The target was a DUF4265 domain-containing protein from Gammaproteobacteria. Its binding site comprised a stretch of β-strand, the loops around it and a neighbouring helix.

Target sequence: MEKLFFKLSVIDDYPPVSSESVWAEKISPTEMCIKNIPFYENEANLDDLVQVVPGQDGENIFQQIITPSGNSTIRIVFLEPVHTEINRVLETIVAMGCSWEGGSESFYSINVPEQTSLDDLVEFLVPESESGLLECEYGLIRQ

Starting minibinder, 65 residues: MKEFKIVPSEEDLRENFEKIQNLFGEFNPIYLEKSDGTIYLETTENNFEQFVEKLNVELFEREEI

The predicted pose of the binder on its target:
Amino acid sequence: MEKLFFKLSVIDDYPPVSSESVWAEKISPTEMCIKNIPFYENEANLDDLVQVVPGQDGENIFQQIITPSGNSTIRIVFLEPVHTEINRVLETIVAMGCSWEGGSESFYSINVPEQTSLDDLVEFLVPESESGLLECEYGLIRQ
Amino acid sequence: MKEFKIVPSEEDLRENFEKIQNLFGEFNPIYLEKSDGTIYLETTENNFEQFVEKLNVELFEREEI
């Protein structure tokens, strides 16, 4: 596997980085399949087949989707992280058929497979957000 | 800096998730945790060896009991 880089548009200090990398499988000299759930990128998801071009140092830079996976991405920020509540929410999300990646105590990126109801996931998350436990953001939605 | 991969035993790591997060707070590595239990660390070789040693001590104690 090789690194694939997204150039991010930073507006009002968000996202907090100007570049994001993911692991991806090289399919051809110009095509890669994404193997991480992006934390900040909103134009590609896990398992998308994408076109890349070489950067100045020969790095793989995202250009466009070739074949969408059908996956969607939702992101969760826990406002005051408590391990038992984090585990409860994440286990529920997995039980619905999702997967997740976490890069800190508070920030998680969720993959929603095409066969998992995005509406059902959002219905679960809304009360958790209204209670003040977490905030949600949509990534790239495909349902 | 080097990148390290930990594929924990299915039972021990899941049962000790909170302890592992506390170890992350102690070493403060750049990390990625996945829902399948896999952990990727970007850290120094010395910090990785200390992290694995602390993790093994906890797993070893559970295996003896």

In the starting design, the binder's second strand and the following loop, from Tyr31 to Ser35, ran along target residues Ser99 to Ser104, joined to them by backbone hydrogen bonds. The binder's first helix met target His83. Each variant was made from the best design so far, called the baseline, and compared with it. All structures and changes in binding described here were predicted by computation, and none was measured.

## Variant 1: Q21N, L32V

Binder Gln21, in the first helix, hydrogen-bonded to target His83, while binder Leu32 lay against target Phe39 and Glu101. With both shortened, the design ranked about the same, and the baseline was kept. Val32 preserved the leucine's contacts, Asn21 left His83 and only grazed target Glu105, and binder Tyr40 reached target Trp23. A smaller aliphatic residue appeared sufficient at position 32.

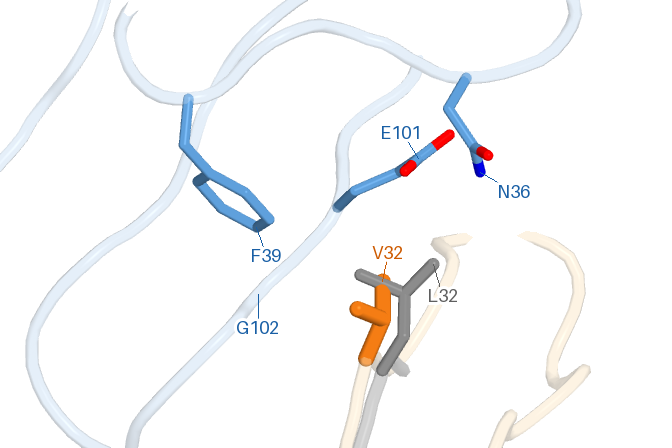
L32V beside target Phe39 and Glu101, with the old side chain in gray, the new one in orange and target residues in blue. Dashes in these pictures mark polar contacts in a single prediction; the description keeps to bonds found in a majority of the models.

## Variant 2: L32Y, E33Y, S35V

Binder Leu32 touched target Phe39 and Glu101. Binder Glu33 and Ser35 both rested on target Trp100 and made backbone hydrogen bonds to target Gly102 and Trp100, respectively. The variant ranked far lower and could not be placed reliably on the target. Added bulk may have disturbed the strand pairing, although no single mutation could be blamed.

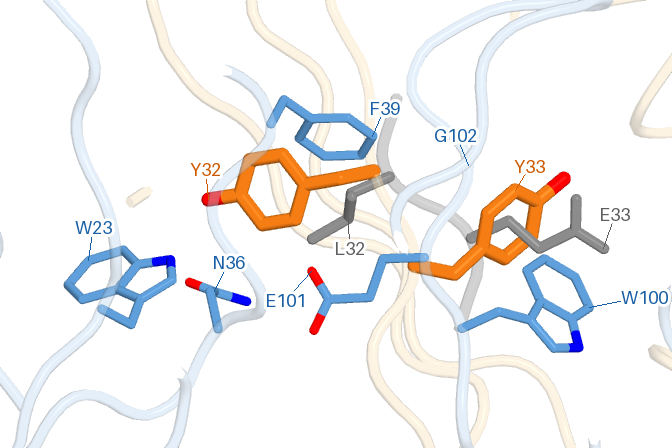
L32Y and E33Y with target Phe39, Trp100 and Glu101.

## Variant 3: E18Y, Q21N

Binder Glu18 and Gln21 both lay against target His83, the glutamine also hydrogen-bonding to it. Replacing them left the ranking essentially unchanged, and neither mutation was retained. Asn21 kept the hydrogen bond this time, whereas Tyr18 made no lasting contact, suggesting that the Glu18 contact contributed little here.

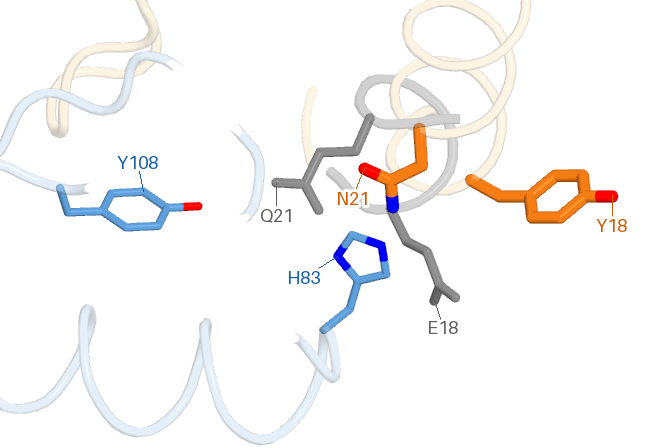
Q21N and E18Y near target His83 and Tyr108.

## Variant 4: E3P, N22T, L32Y

Glu3, in the binder's first strand, formed a salt bridge with target Lys3 and touched target Trp23. Binder Asn22 brushed target His83, and binder Leu32 met target Phe39 and Glu101. This combination ranked worse, with an uncertain binding mode. Proline, which lacks a backbone NH, may have unsettled the first strand, or tyrosine may have fitted poorly at position 32.

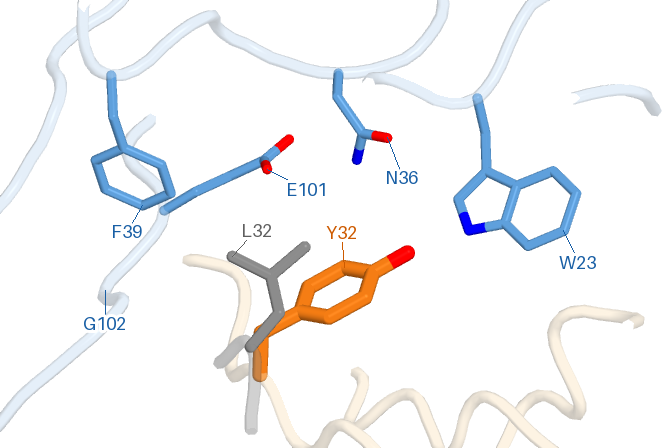
L32Y among target Trp23, Asn36, Phe39 and Glu101.

## Variant 5: E33W, S35L

Larger hydrophobic residues replaced binder Glu33 and Ser35, which both contacted target Trp100. The result ranked far below the baseline, and no dependable complex emerged. Both positions were held close to the target by backbone hydrogen bonds, so there may have been too little room for the new side chains.

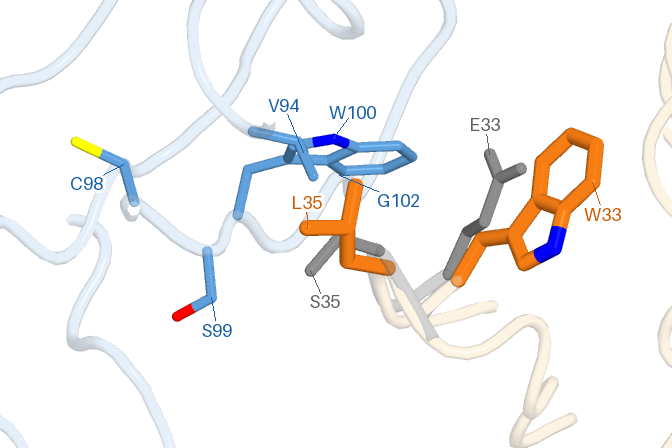
S35L and E33W overlaid on the baseline pose, near target Val94, Ser99 and Trp100.

## Variant 6: K34N, S35L

Binder Lys34 lay along target Glu101, and binder Ser35 touched target Ser99 and hydrogen-bonded to the backbone of target Trp100. Mutating the pair gave a design that ranked far worse and had no well-defined placement. Leucine cannot hydrogen-bond through its side chain as serine can, and asparagine removed a positive charge beside a glutamate; either could have mattered.

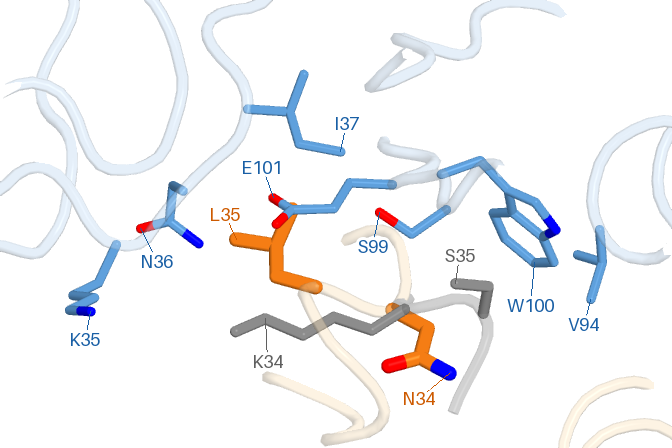
S35L and K34N superimposed on the baseline pose, with target Ser99, Trp100 and Glu101.

## Variant 7: E18Y, L32I, S35W

In the baseline, binder Glu18 contacted target His83, binder Leu32 target Phe39 and Glu101, and binder Ser35 target Ser99 and Trp100. The variant ranked much lower, and its position on the target was unresolved. Because E18Y had been tolerated in variant 3 and L32I was conservative, the bulky Trp35 was the likeliest cause.

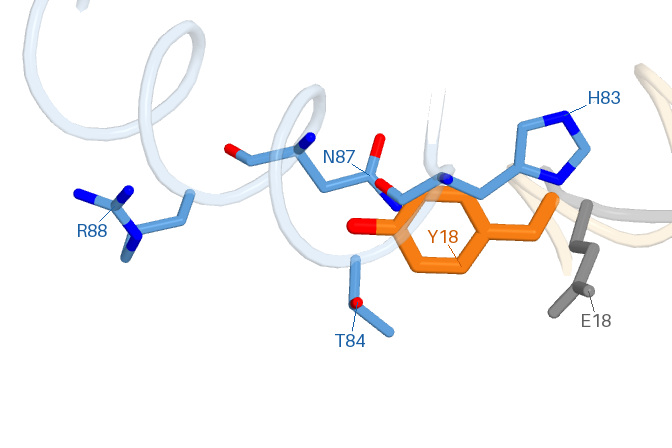
E18Y laid onto the baseline pose, beside target His83, Thr84 and Asn87.

## Variant 8: L32Y, K34L, S35L

These mutations replaced binder Leu32 and Lys34, which shared target Glu101 as a partner, and binder Ser35, which sat against target Ser99 and Trp100. Together they ranked far worse, leaving no trustworthy interface to inspect. Extra hydrophobic surface apparently did not substitute for the polar side chains at the strand's end.

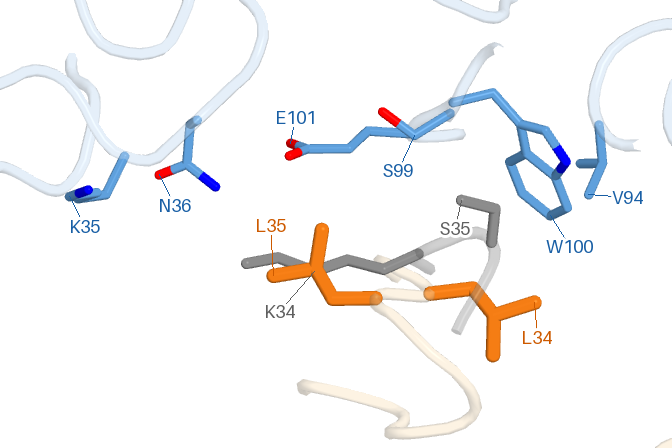
S35L and K34L placed on the baseline pose, near target Ser99, Trp100 and Glu101.

## Variant 9: E3Y, S35I

Binder Glu3 paired with target Lys3, and binder Ser35 bonded to the backbone of target Trp100. With tyrosine and isoleucine in their places, the design ranked far lower and docked ambiguously. Losing the salt bridge may have contributed, but the pattern across variants pointed to a need for a small, polar residue at position 35.

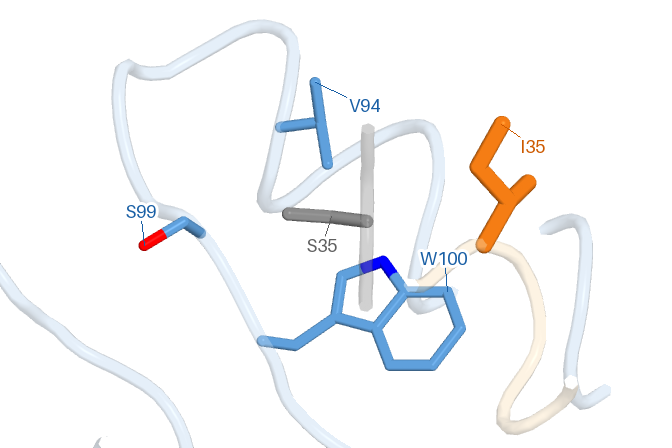
S35I with target Val94, Ser99 and Trp100.

## Variant 10: E15K, N22E, Q50E

Glu15 and Gln50, in the binder's first and second helices, had no persistent target contact, and binder Asn22 only skimmed target His83. The variant ranked far higher and became the baseline, carrying all three mutations forward.

The new side chains were no more engaged than the old. Elsewhere, however, binder Leu13 now met target Trp100, and binder Phe17 settled against target Ile86 and Leu90. Binder Glu3 lost its salt bridge, and binder Leu32 its contact with target Glu101. The altered charges may have helped seat the first helix on this hydrophobic surface, but the contacts showed neither how nor which mutation was responsible.

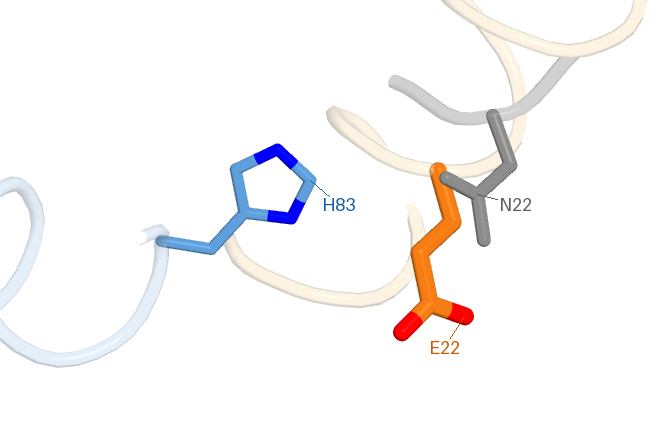
N22E beside target His83.

## Variant 11: E3L, V52I, I65Q

Binder Glu3, Val52 in the second helix and the C-terminal Ile65 all lacked stable target contacts in the new baseline. Their replacement ranked far worse and yielded no reliable complex. The contacts did not explain this; an effect on the binder's own fold was one possibility.

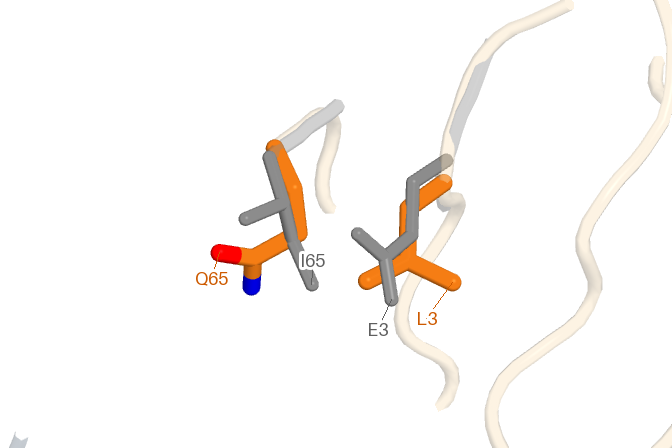
E3L and I65Q overlaid on the baseline pose, with no target residue close enough to draw.

## Variant 12: E18W, L32F, K34G

Binder Glu18 rested on target His83 and Thr84, binder Leu32 on target Phe39, and binder Lys34 on target Glu101. This set ranked much lower, with no clear binding geometry. Glycine could have loosened the pairing strand, and either aromatic ring could have crowded the interface.

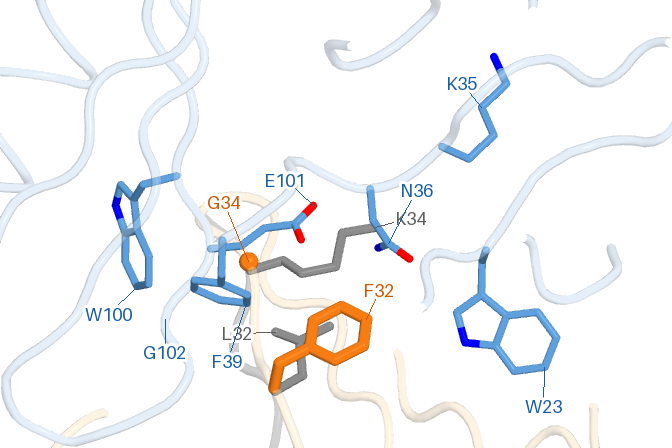
L32F and K34G near target Asn36, Phe39 and Glu101.

## Variant 13: Q21M, N46E

Binder Gln21 touched target His83, whereas Asn46, in the binder's second helix, had no regular target partner. The design ranked about level with the baseline and was not adopted. Met21 contacted both His83 and Glu105 of the target, but binder Leu13 came away from target Trp100. The gain and loss may have offset each other.

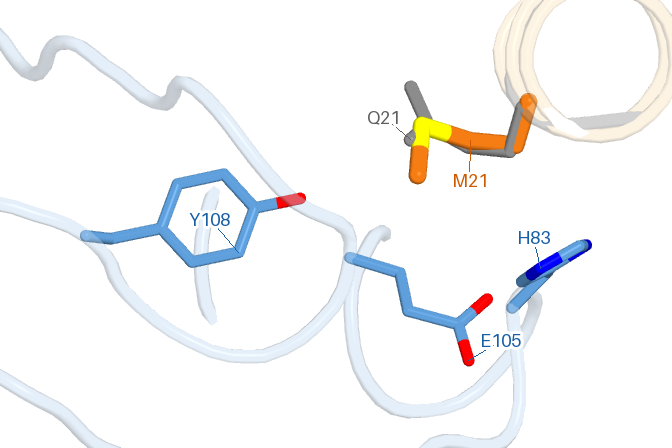
Q21M with target His83, Glu105 and Tyr108.

## Variant 14: Y31S, E33D, K34W

Binder Tyr31 covered target Gly103 and Ser104 and hydrogen-bonded to the latter's backbone. Binder Glu33 and Lys34 lay on target Trp100 and Glu101, respectively. The variant ranked far worse, and its placement was doubtful. Serine probably could not cover the loop as the ring had, and aspartate generally suits β-strands poorly, though Trp34 may also have contributed.

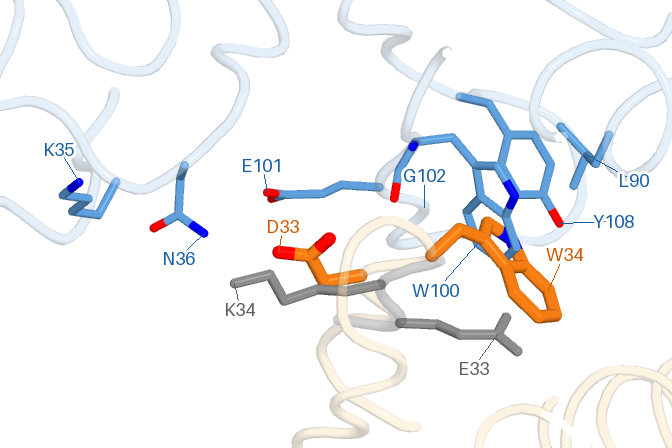
K34W and E33D superimposed on the baseline pose, with target Trp100, Glu101 and Gly102.

## Variant 15: E18Q, Y31S, E33R

Before mutation, binder Glu18 met target His83 and Thr84, binder Tyr31 the target's Gly103–Ser104 loop, and binder Glu33 target Trp100. Afterwards the design ranked far lower, without a credible bound arrangement. Sharing Y31S with variant 14 suggested a role for the ring, but both variants also altered position 33.

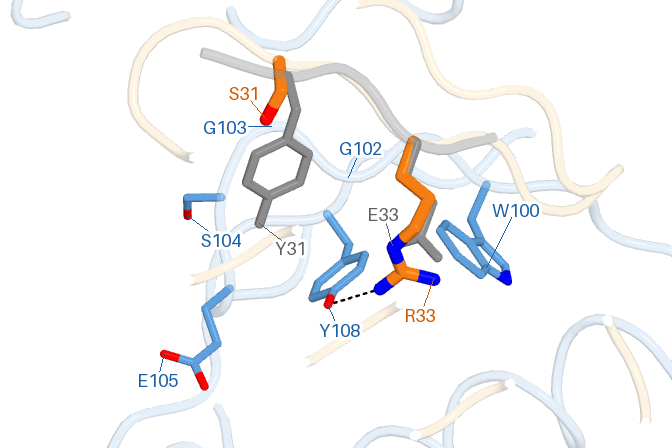
E33R and Y31S along target Trp100, Gly102, Gly103 and Ser104.

## Variant 16: K34Y, S35L

Binder Lys34 contacted target Glu101, next to the hydrogen bonds between binder Ser35 and target Trp100. The double mutant ranked far below the baseline and could not be positioned with confidence. This was consistent with a tight, polar site at position 35, although the tyrosine's effect could not be separated.

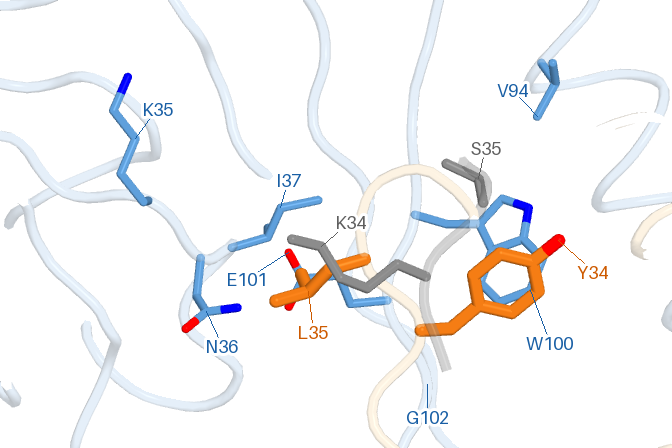
S35L and K34Y laid onto the baseline pose, near target Val94, Trp100 and Glu101.

## Variant 17: R14K, E22M, E33D

Binder Arg14 lightly touched target Asn87 and Glu91, and binder Glu22 grazed target His83. Binder Glu33 lay on target Trp100 and paired with target Gly102. The variant ranked much worse, and the binder was modelled in a different orientation. Met22 met target Tyr108, while Lys14 and Asp33 had no sustained target contact. As in variant 14, aspartate may have undermined the strand pairing.

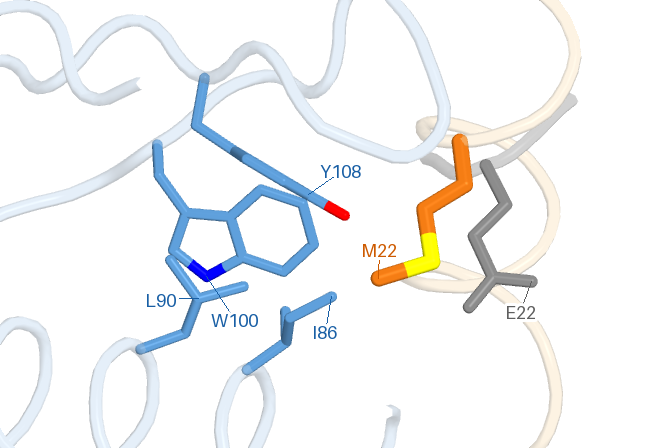
E22M with the baseline binder laid onto the variant's pose, near target Ile86, Leu90, Trp100 and Tyr108.

## Variant 18: Q21M, E33M

Methionine replaced binder Gln21, which touched target His83, and binder Glu33, which lay on target Trp100. This design ranked far better, and both mutations entered the baseline.

Met21 added contact with target Glu105, while Met33 kept the packing on Trp100 and the backbone hydrogen bond to target Gly102. A flexible, uncharged side chain probably suited the indole ring better than a carboxylate, without the rigid bulk of tyrosine or tryptophan. Since Q21M had brought no gain alongside N46E, E33M was the likelier contributor, but it was not tested alone.

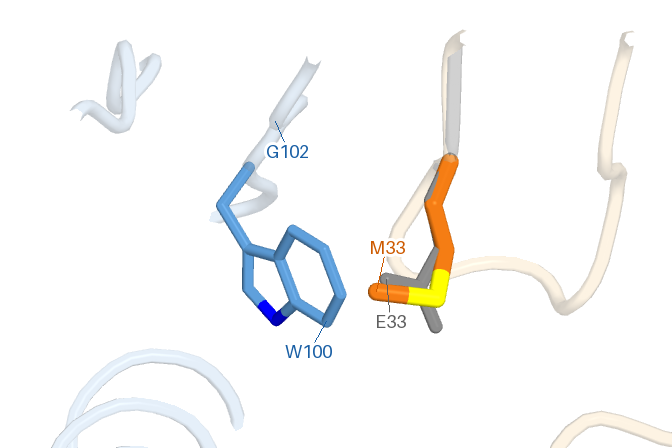
E33M beside target Trp100 and Gly102.

## Variant 19: L13I, E18D, M21F

Binder Leu13 contacted target Trp100, binder Glu18 target His83 and Thr84, and binder Met21 target His83 and Glu105. The variant ranked lower, so the baseline stood. Phe21 kept the methionine's partners and Asp18 hydrogen-bonded to His83, but Ile13 no longer held Trp100, and a backbone hydrogen bond between binder Arg14 and target Asn87 disappeared. The first helix probably sat less snugly.

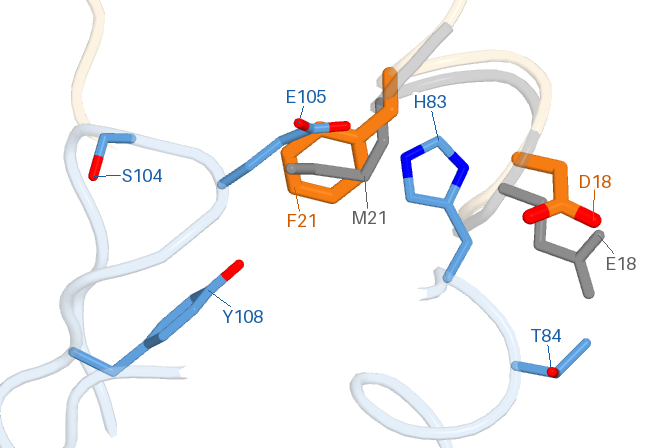
M21F and E18D near target His83, Thr84 and Glu105.

## The resulting design

Variant 18 was the best overall and ranked far higher than the starting design. It carried E15K, Q21M, N22E, E33M and Q50E, and its interface was predicted with confidence.

Final sequence: MKEFKIVPSEEDLRKNFEKIMELFGEFNPIYLMKSDGTIYLETTENNFEEFVEKLNVELFEREEI

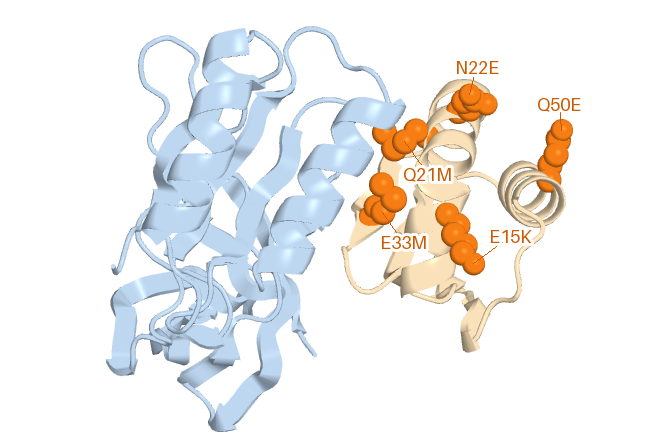
The whole final complex, with the target in pale blue, the binder in pale orange and side chains that differ from the start as orange spheres.

The predictions favored a binder strand paired with the backbone of target Trp100 and Gly102. Along it, the preferred residues were tyrosine at 31 over the target's Gly103–Ser104 loop, a modest aliphatic residue at 32 against target Phe39, methionine at 33 on target Trp100, lysine at 34 beside target Glu101, and a small, hydrogen-bonding serine at 35.

They also favored a closely seated first helix, with hydrophobic binder Leu13 on target Trp100 and binder Phe17 on target Ile86 and Leu90. Binder Arg14 met the polar target residues Asn87 and Glu91, while binder positions 18 and 21, around target His83, tolerated some variation.

The predictions disfavored designs with larger hydrophobic residues at 35, aromatics at 32 or 33, aspartate or arginine at 33, or replacements for Tyr31 or Lys34, although all these mutations were tested in combination. Positions with little or no target contact could not be assumed neutral, since mutating them produced large changes in predicted binding in both directions.